Mutating a minibinder against an LCCL domain-containing protein

The surface our binder covers is made mostly of loops, where arginines and lysines mingle with aromatic and aliphatic side chains. It belongs to an LCCL domain-containing protein from Hucho hucho, and the binder is a helical chain of 92 residues. All the structures and binding effects we will discuss are computed, and none has been measured.

Here is the target: QIIVYVCVCVVTHYPPTTPSVVPAIECDVRAGKINLPEFIAKCPSDCKQTKSQIYGTGVFASISSICNAAIHSGVITNSGGKVIVRKMAGQNIYRGSNSHGLRSLSLPKWRESFVVSVGKPKKGVIYPSTLDYIPSRPTYSKTGEVEFFF

And here is the starting binder: MFKKLMKKIKSIELLKLLVEYKKLMKDPDSSYEKWEKVEKKIIKVLKDYNDEDPDYKDFLKYLENGDISDDFAEDFFKYLDEDLPKDIKKLQ

Structure prediction before any mutation:
Amino acid sequence: QIIVYVCVCVVTHYPPTTPSVVPAIECDVRAGKINLPEFIAKCPSDCKQTKSQIYGTGVFASISSICNAAIHSGVITNSGGKVIVRKMAGQNIYRGSNSHGLRSLSLPKWRESFVVSVGKPKKGVIYPSTLDYIPSRPTYSKTGEVEFFF
Amino acid sequence: MFKKLMKKIKSIELLKLLVEYKKLMKDPDSSYEKWEKVEKKIIKVLKDYNDEDPDYKDFLKYLENGDISDDFAEDFFKYLDEDLPKDIKKLQ
């Protein structure tokens, strides 16, 4: 059940420490879909095969997939792994390149950037919960009702 | 959907400009000035087209301000990759 208005306004639970295994994100998850300034993501194997789009080199527009940006940067291989994603201000131009077997594209102005790294995350940097994902753009009906798609 | 917007506008000039836009995306040496020039031309074509369509307004906002949903942007990039070549081929 998704309560559109109430879920936006109330966050009363923290992610539990109970799960010993953190699930990987999907290969096509974009950095812009996660509403945290810095977070940990576990990338599955074989994201190169999905050809999820990436824009930039080193610094990526947040419309780029996290895991292919990580491979393109050389911080993980196609075997996957944990990465740290740090959001940054947008740039007026992003330059594409071929790196680590992936092609990224160039893009003009985009509002938000990110970089990927590995290593020990700073204190307080967490894995995103489902509440940290930005929902898909709502589809308006003639009655004005909003529908969310995750 | 961006594809439906392009069919509604029916502009050969816009299609040719989107080909140039796509070329810039594939060019690692594309400059801010080249991007601005192409985007300014696209904006001019769109402003000559008067429509209340929300997708038209969103596309114009993207080009002018970079202020657009990720979902709309992804749909536009998918159009450039998958549908634009088909639309260009129809001009031949």

Each step mutates the best design so far and is judged against it. We keep a change only if it comes out ahead.

Step 1. We begin with D70S, which comes out far behind in the prediction. Asp70, in the binder's fifth helix, packs against target Ile63 and forms a salt bridge with target Arg111. Serine is smaller and uncharged, so it may leave too little to anchor this spot, but the complex is too uncertain for us to read its contacts.

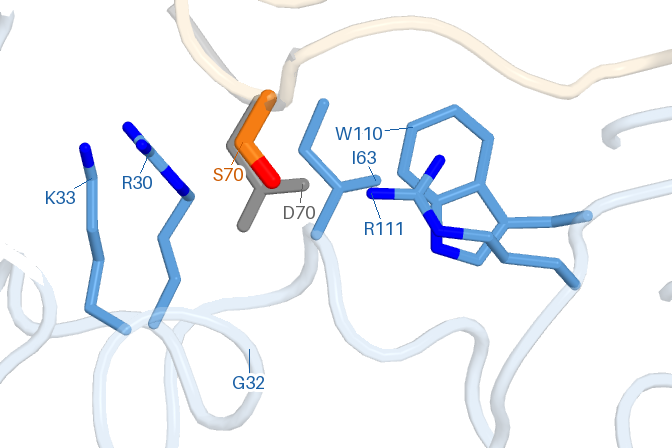
D70S near target Ile63 and Arg111, with the old side chain gray, the new one orange and target residues blue. Here and below, any dashes link polar atoms that lie close in one sampled model; the text follows the consensus of the predictions, so the two can differ.

Step 2. At the same position, D70Y comes out about level. Tyrosine gives up the salt bridge but lies against the target's Gly32, Lys33, Ser62, Ile63, Trp110 and Arg111, and hydrogen-bonds to its Ser62 and Glu112. Elsewhere, binder Pro28 loses a backbone hydrogen bond to target Arg95. Broad packing seems to make up for the missing charge, without bettering it.

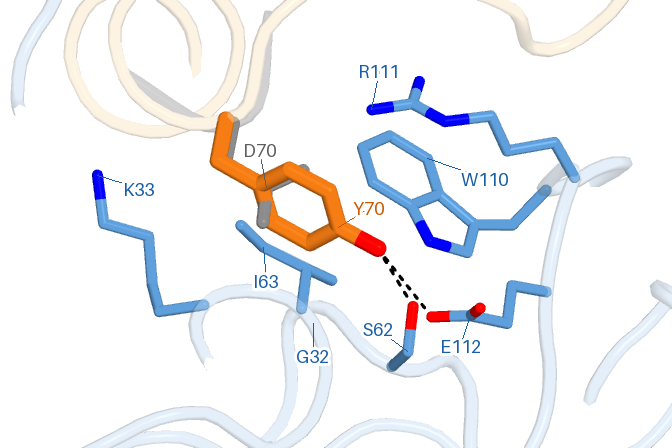
D70Y among target Lys33, Ser62, Ile63, Trp110, Arg111 and Glu112.

Step 3. Next door, D71N falls behind in the prediction. Binder Asp71 pairs with target Lys33, and both packs on target Arg137 and hydrogen-bonds to its backbone. Asparagine keeps only the packing. The side chains are nearly the same shape, so the negative charge is probably what matters.

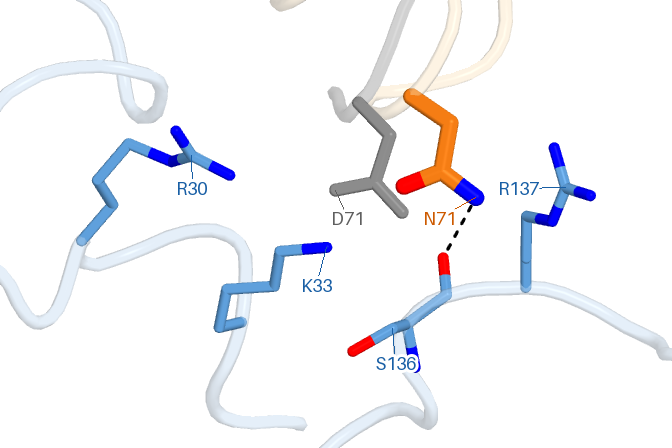
D71N with target Arg30, Lys33, Ser136 and Arg137.

Step 4. The pair L24F+I68L also comes out behind. Binder position 24, in the second helix, only grazes target Ser106 either way. In a binder loop, Leu68 keeps the backbone hydrogen bond to target Arg111 but loses isoleucine's contact with target Trp110. Binder Tyr32 gains contact with target Ile93, while binder Asp27 loses its bond to Ser106. We cannot tell which mutation is responsible.

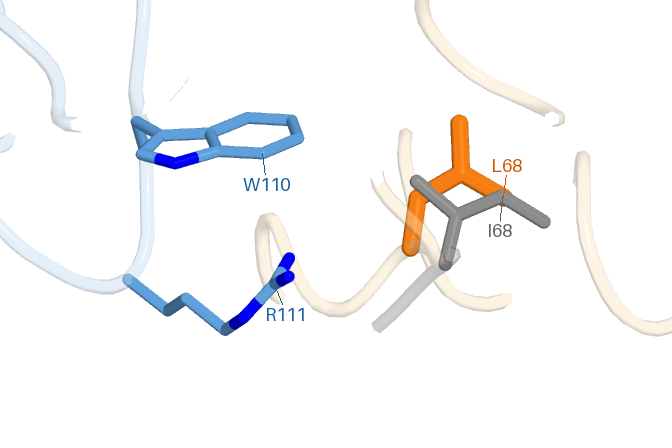
I68L beside target Trp110 and Arg111.

Step 5. With E39W, the prediction hardly moves. Glutamate and tryptophan both rest against target Pro108 from the binder's third helix, and the large ring finds no further partner.

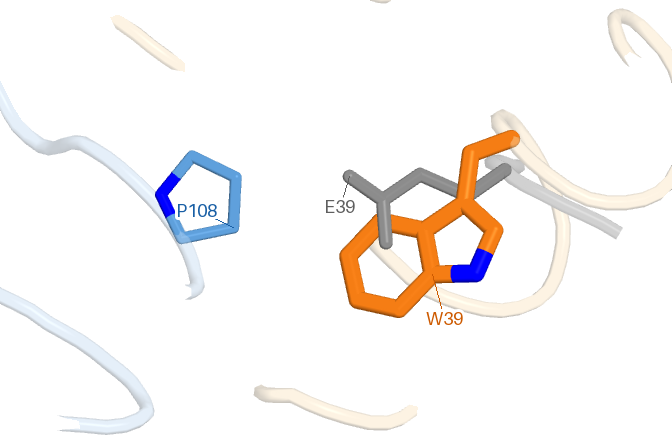
E39W beside target Pro108.

Step 6. P28Q+A73K lands far behind, with no reliable placement of the binder. Beforehand, the binder's loop residue Pro28 bonds through its backbone to target Arg95, and its Ala73, in the fifth helix, touches target Trp110. Losing proline could loosen the loop, and lysine could bring unwelcome charge to a nonpolar contact. Either might account for the result.

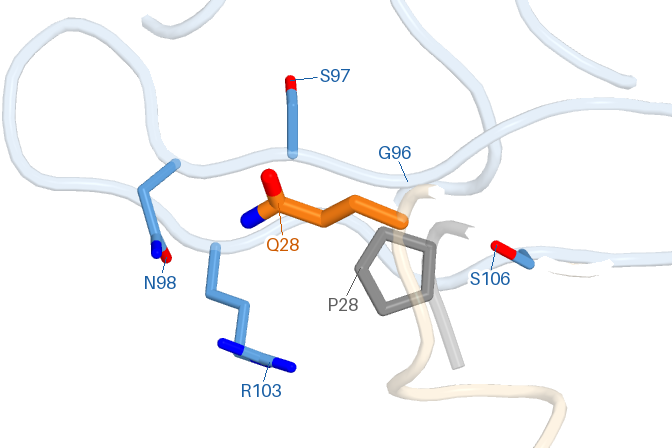
P28Q near target Gly96, Ser97, Asn98, Arg103 and Ser106.

Step 7. For Y21H+F77Y, the prediction puts us far behind, again without a trustworthy complex. Tyr21, in the binder's second helix, only brushes target Pro108, whereas Phe77, in the fifth, sits against target Tyr55, Ile63 and Leu107. A hydroxyl may be costly in that hydrophobic patch, though the histidine could also be responsible.

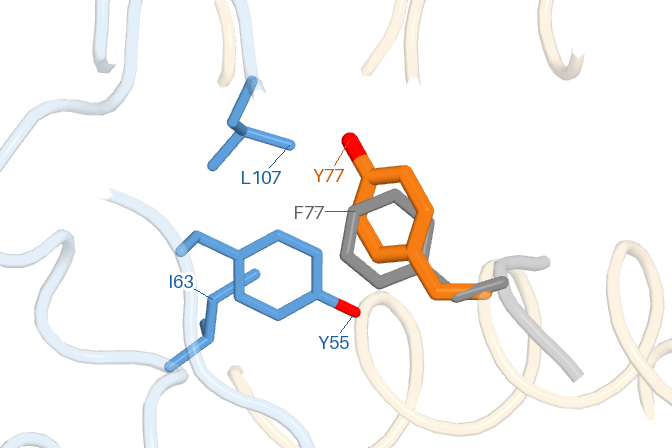
F77Y with target Tyr55, Ile63 and Leu107.

Step 8. W35F comes out ahead in the prediction. From the binder's third helix, tryptophan packs on target Ile93, Leu107 and Pro108. Phenylalanine keeps them all and adds target Ser106, which suggests that the smaller ring settles more snugly against these loops. We carry Phe35 forward.

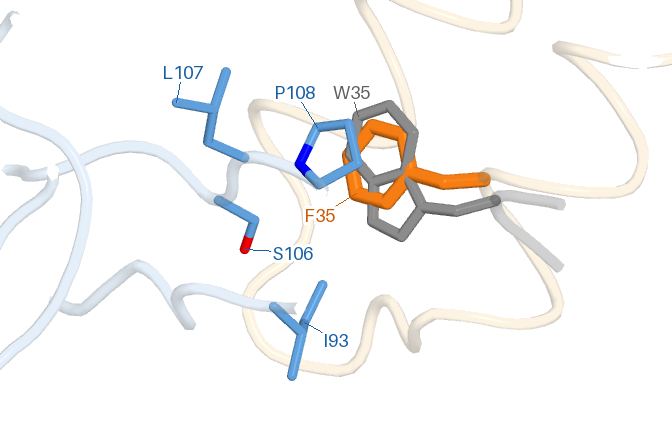
W35F against target Ile93, Ser106, Leu107 and Pro108.

Step 9. D87L finishes roughly even with the best design so far. Neither side chain makes lasting contact with the target from this part of the fifth helix. Binder Asp71 stops packing on target Arg137, at no evident cost.

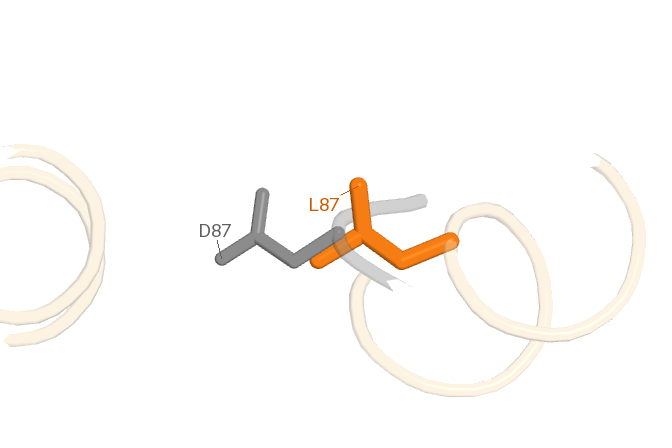
D87L, with no target residue close enough to draw.

Step 10. Together, E39D+D71N come out behind. In the current model, binder Glu39 forms a salt bridge with target Lys109, which the shorter aspartate loses. Asn71 gives up salt bridges to target Arg30 and Lys33, along with the bond to the backbone of target Arg137. Contact with target Ile63 also passes from binder Asp70 to Glu74. D71N was unfavorable alone, so we cannot assume that E39D adds to the damage.

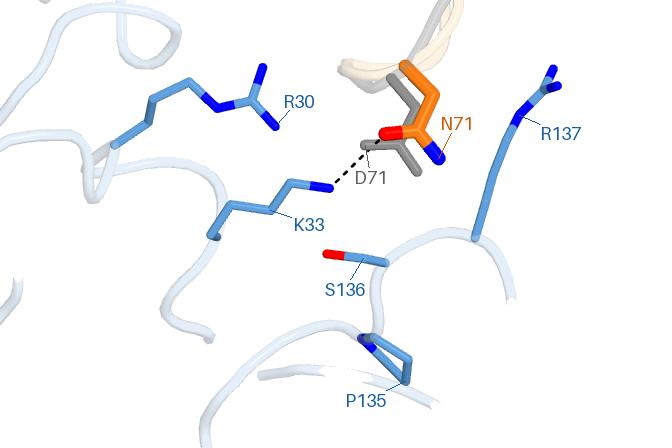
D71N with target Arg30, Lys33, Pro135, Ser136 and Arg137.

Step 11. The prediction places M25F behind. Met25, in the binder's second helix, packs on target Tyr55 and makes a backbone-to-backbone hydrogen bond with target Ser106. Phenylalanine keeps the bond but trades Tyr55 for target Leu107 and Pro108, and binder Tyr21 loses touch with Pro108. Methionine's flexible chain may reach where a rigid ring cannot.

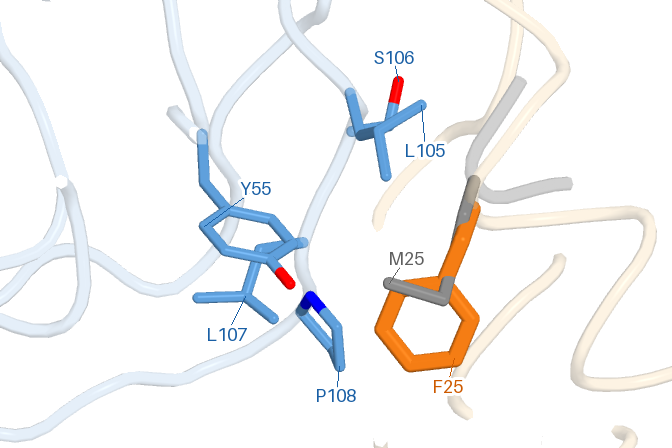
M25F among target Tyr55, Ser106, Leu107 and Pro108.

Step 12. M25I+Y62D ends up behind as well. Binder Ile25 keeps the backbone bond but misses target Tyr55. In the binder's fourth helix, replacing Tyr62 with aspartate removes a contact with target Trp110. The binder shifts, and its Asp70 comes off target Ile63. Lost packing is a plausible cause, but we cannot divide it between the mutations.

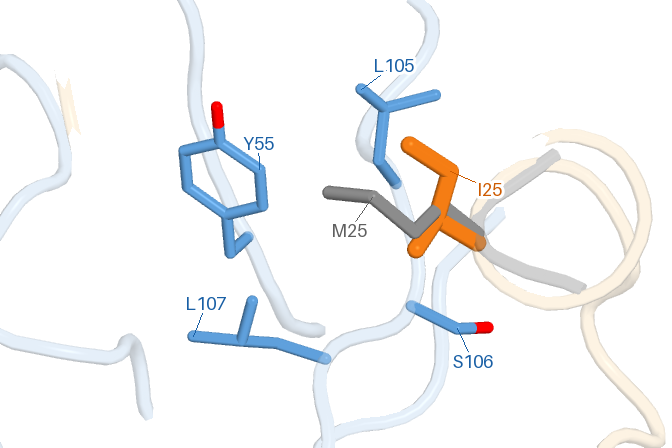
M25I near target Tyr55, Leu105, Ser106 and Leu107.

Step 13. A73F comes out ahead of the best design so far. Where alanine touches only target Trp110, phenylalanine also reaches target Tyr55, Ile63 and Leu107. Notice that these were the partners of binder Phe77, which now moves over to target Gln53 and Leu105. The rings together cover more of the target, and that likely explains the gain. Phe73 stays.

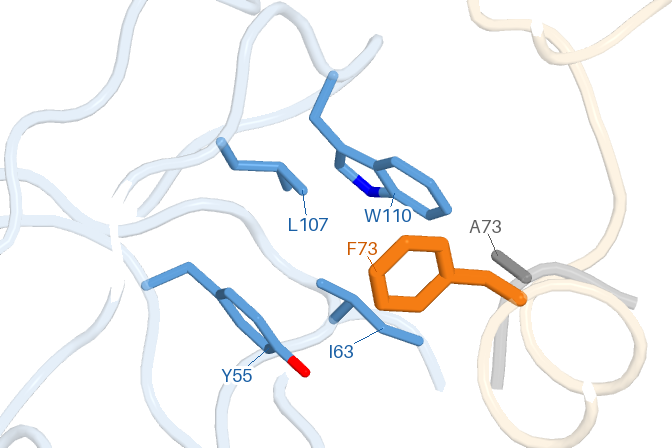
A73F against target Tyr55, Ile63, Leu107 and Trp110.

Step 14. M25Q drops far behind in the prediction. The backbone bond to target Ser106 survives, but the packing on target Tyr55 goes, and binder Phe77 loses target Gln53 and Leu105. Glutamine is close to methionine in length, yet polar. Phenylalanine, isoleucine and glutamine all miss Tyr55, so this position appears to need both the right reach and a nonpolar side chain.

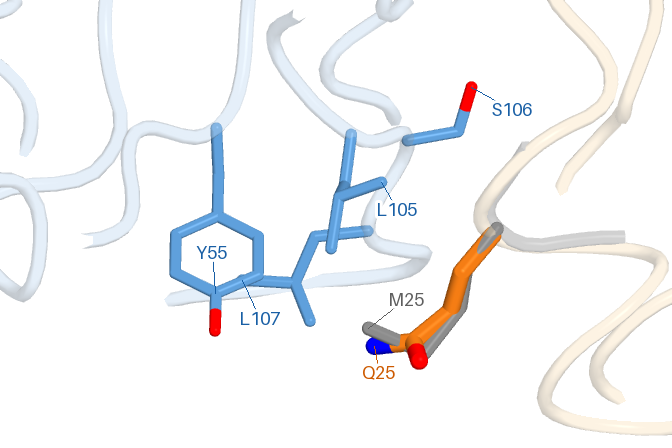
M25Q near target Tyr55, Leu105, Ser106 and Leu107.

Step 15. S30E, too, comes out far behind. This binder loop position makes the same backbone hydrogen bond to target Arg95 with either side chain, so the contacts do not explain the drop.

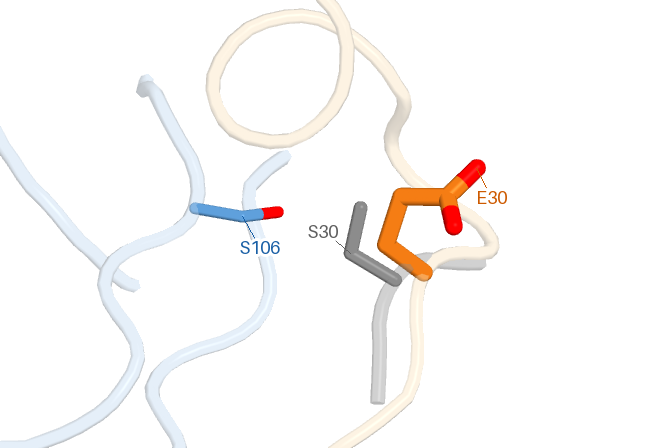
S30E near target Ser106.

Step 16. K26I leaves the prediction about where it was. Lys26, in the binder's second helix, packs on Arg103 in a target strand and bonds to it through the backbone. Isoleucine only skims target Arg103 and Leu105. Perhaps shedding a positive charge beside an arginine offsets the lost contact.

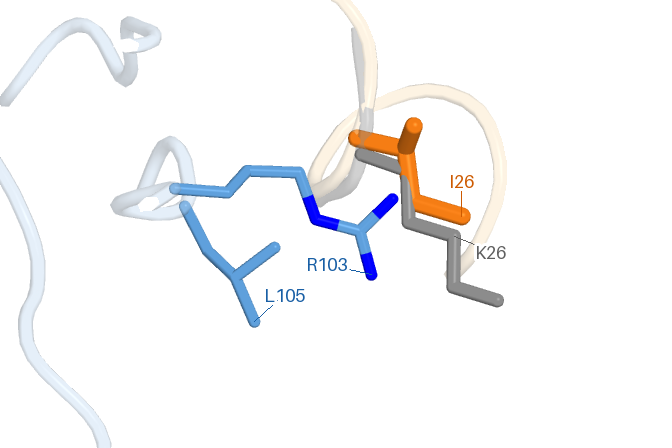
K26I beside target Arg103 and Leu105.

Step 17. D70N comes out far behind in the prediction. Binder Asn70 hydrogen-bonds to the backbone of target Gly32, but loses the Arg111 salt bridge and the Ile63 packing. With serine and tyrosine in mind, we can infer that this position needs either a negative charge or enough bulk to compensate.

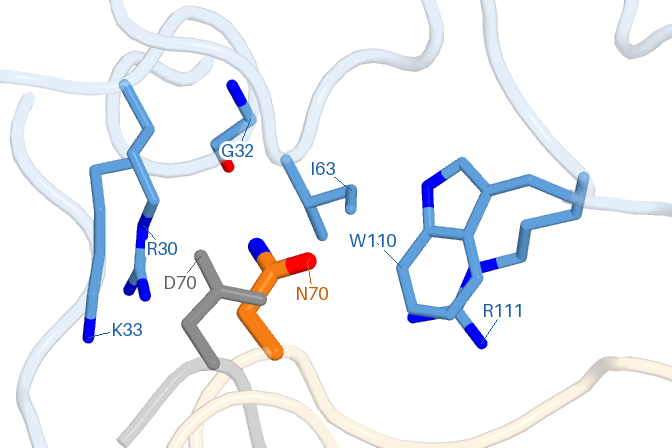
D70N with target Gly32, Ile63 and Arg111.

Step 18. K26Q+D51L comes out ahead in the prediction, and we keep both. Binder Gln26 preserves the packing and backbone bond with target Arg103, while position 51, in a binder loop, has no persistent target contact before or after. Removing charge near the arginine while keeping the contact could help, but neither mutation is tested alone, so the credit stays with the pair.

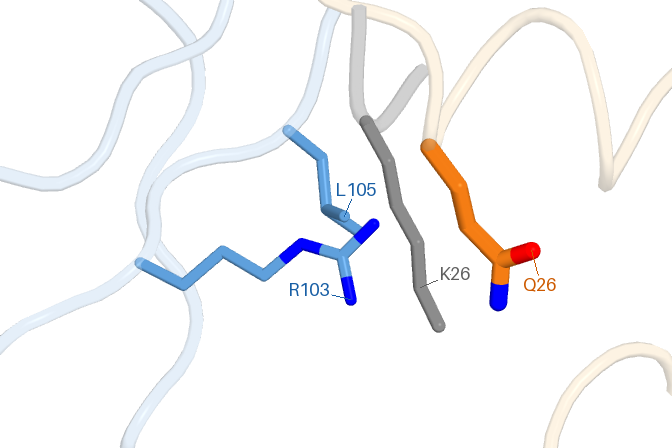
K26Q beside target Arg103 and Leu105.

The best design overall carries K26Q+W35F+D51L+A73F. It comes out far ahead of the start in the prediction, with a confidently modelled interface.

Here is its sequence: MFKKLMKKIKSIELLKLLVEYKKLMQDPDSSYEKFEKVEKKIIKVLKDYNLEDPDYKDFLKYLENGDISDDFFEDFFKYLDEDLPKDIKKLQ

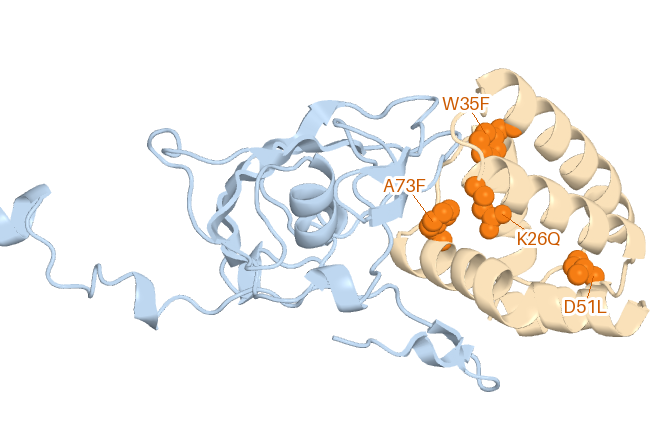
The final complex, with the target pale blue, the binder pale orange and the side chains that differ from the start as orange spheres.

So what does this target want from a binder? The predictions favor a hydrophobic center: Phe35 against target Ile93, Leu107 and Pro108, Phe73 spanning target Tyr55, Ile63, Leu107 and Trp110, and Phe77 alongside it. They also favor Met25 reaching target Tyr55. Bulk appears to pay where it finds new surface, while at position 35 the smaller ring does better.

Around that center, the predictions favor acids facing the target's basic residues, with Asp70 at Arg111 and Asp71 at Lys33. Binder Glu74 and Glu39 also form modelled salt bridges, to target Arg30 and Lys109, though neither is shown to be essential. Backbone hydrogen bonds run from binder positions 25 to 28 and 30 to target Ser106, Arg103 and Arg95, and positions 26 and 87 tolerate some change. On this computed evidence, avoid small neutral side chains at 70, asparagine at 71, glutamate at 30, and any replacement for Met25 that gives up target Tyr55.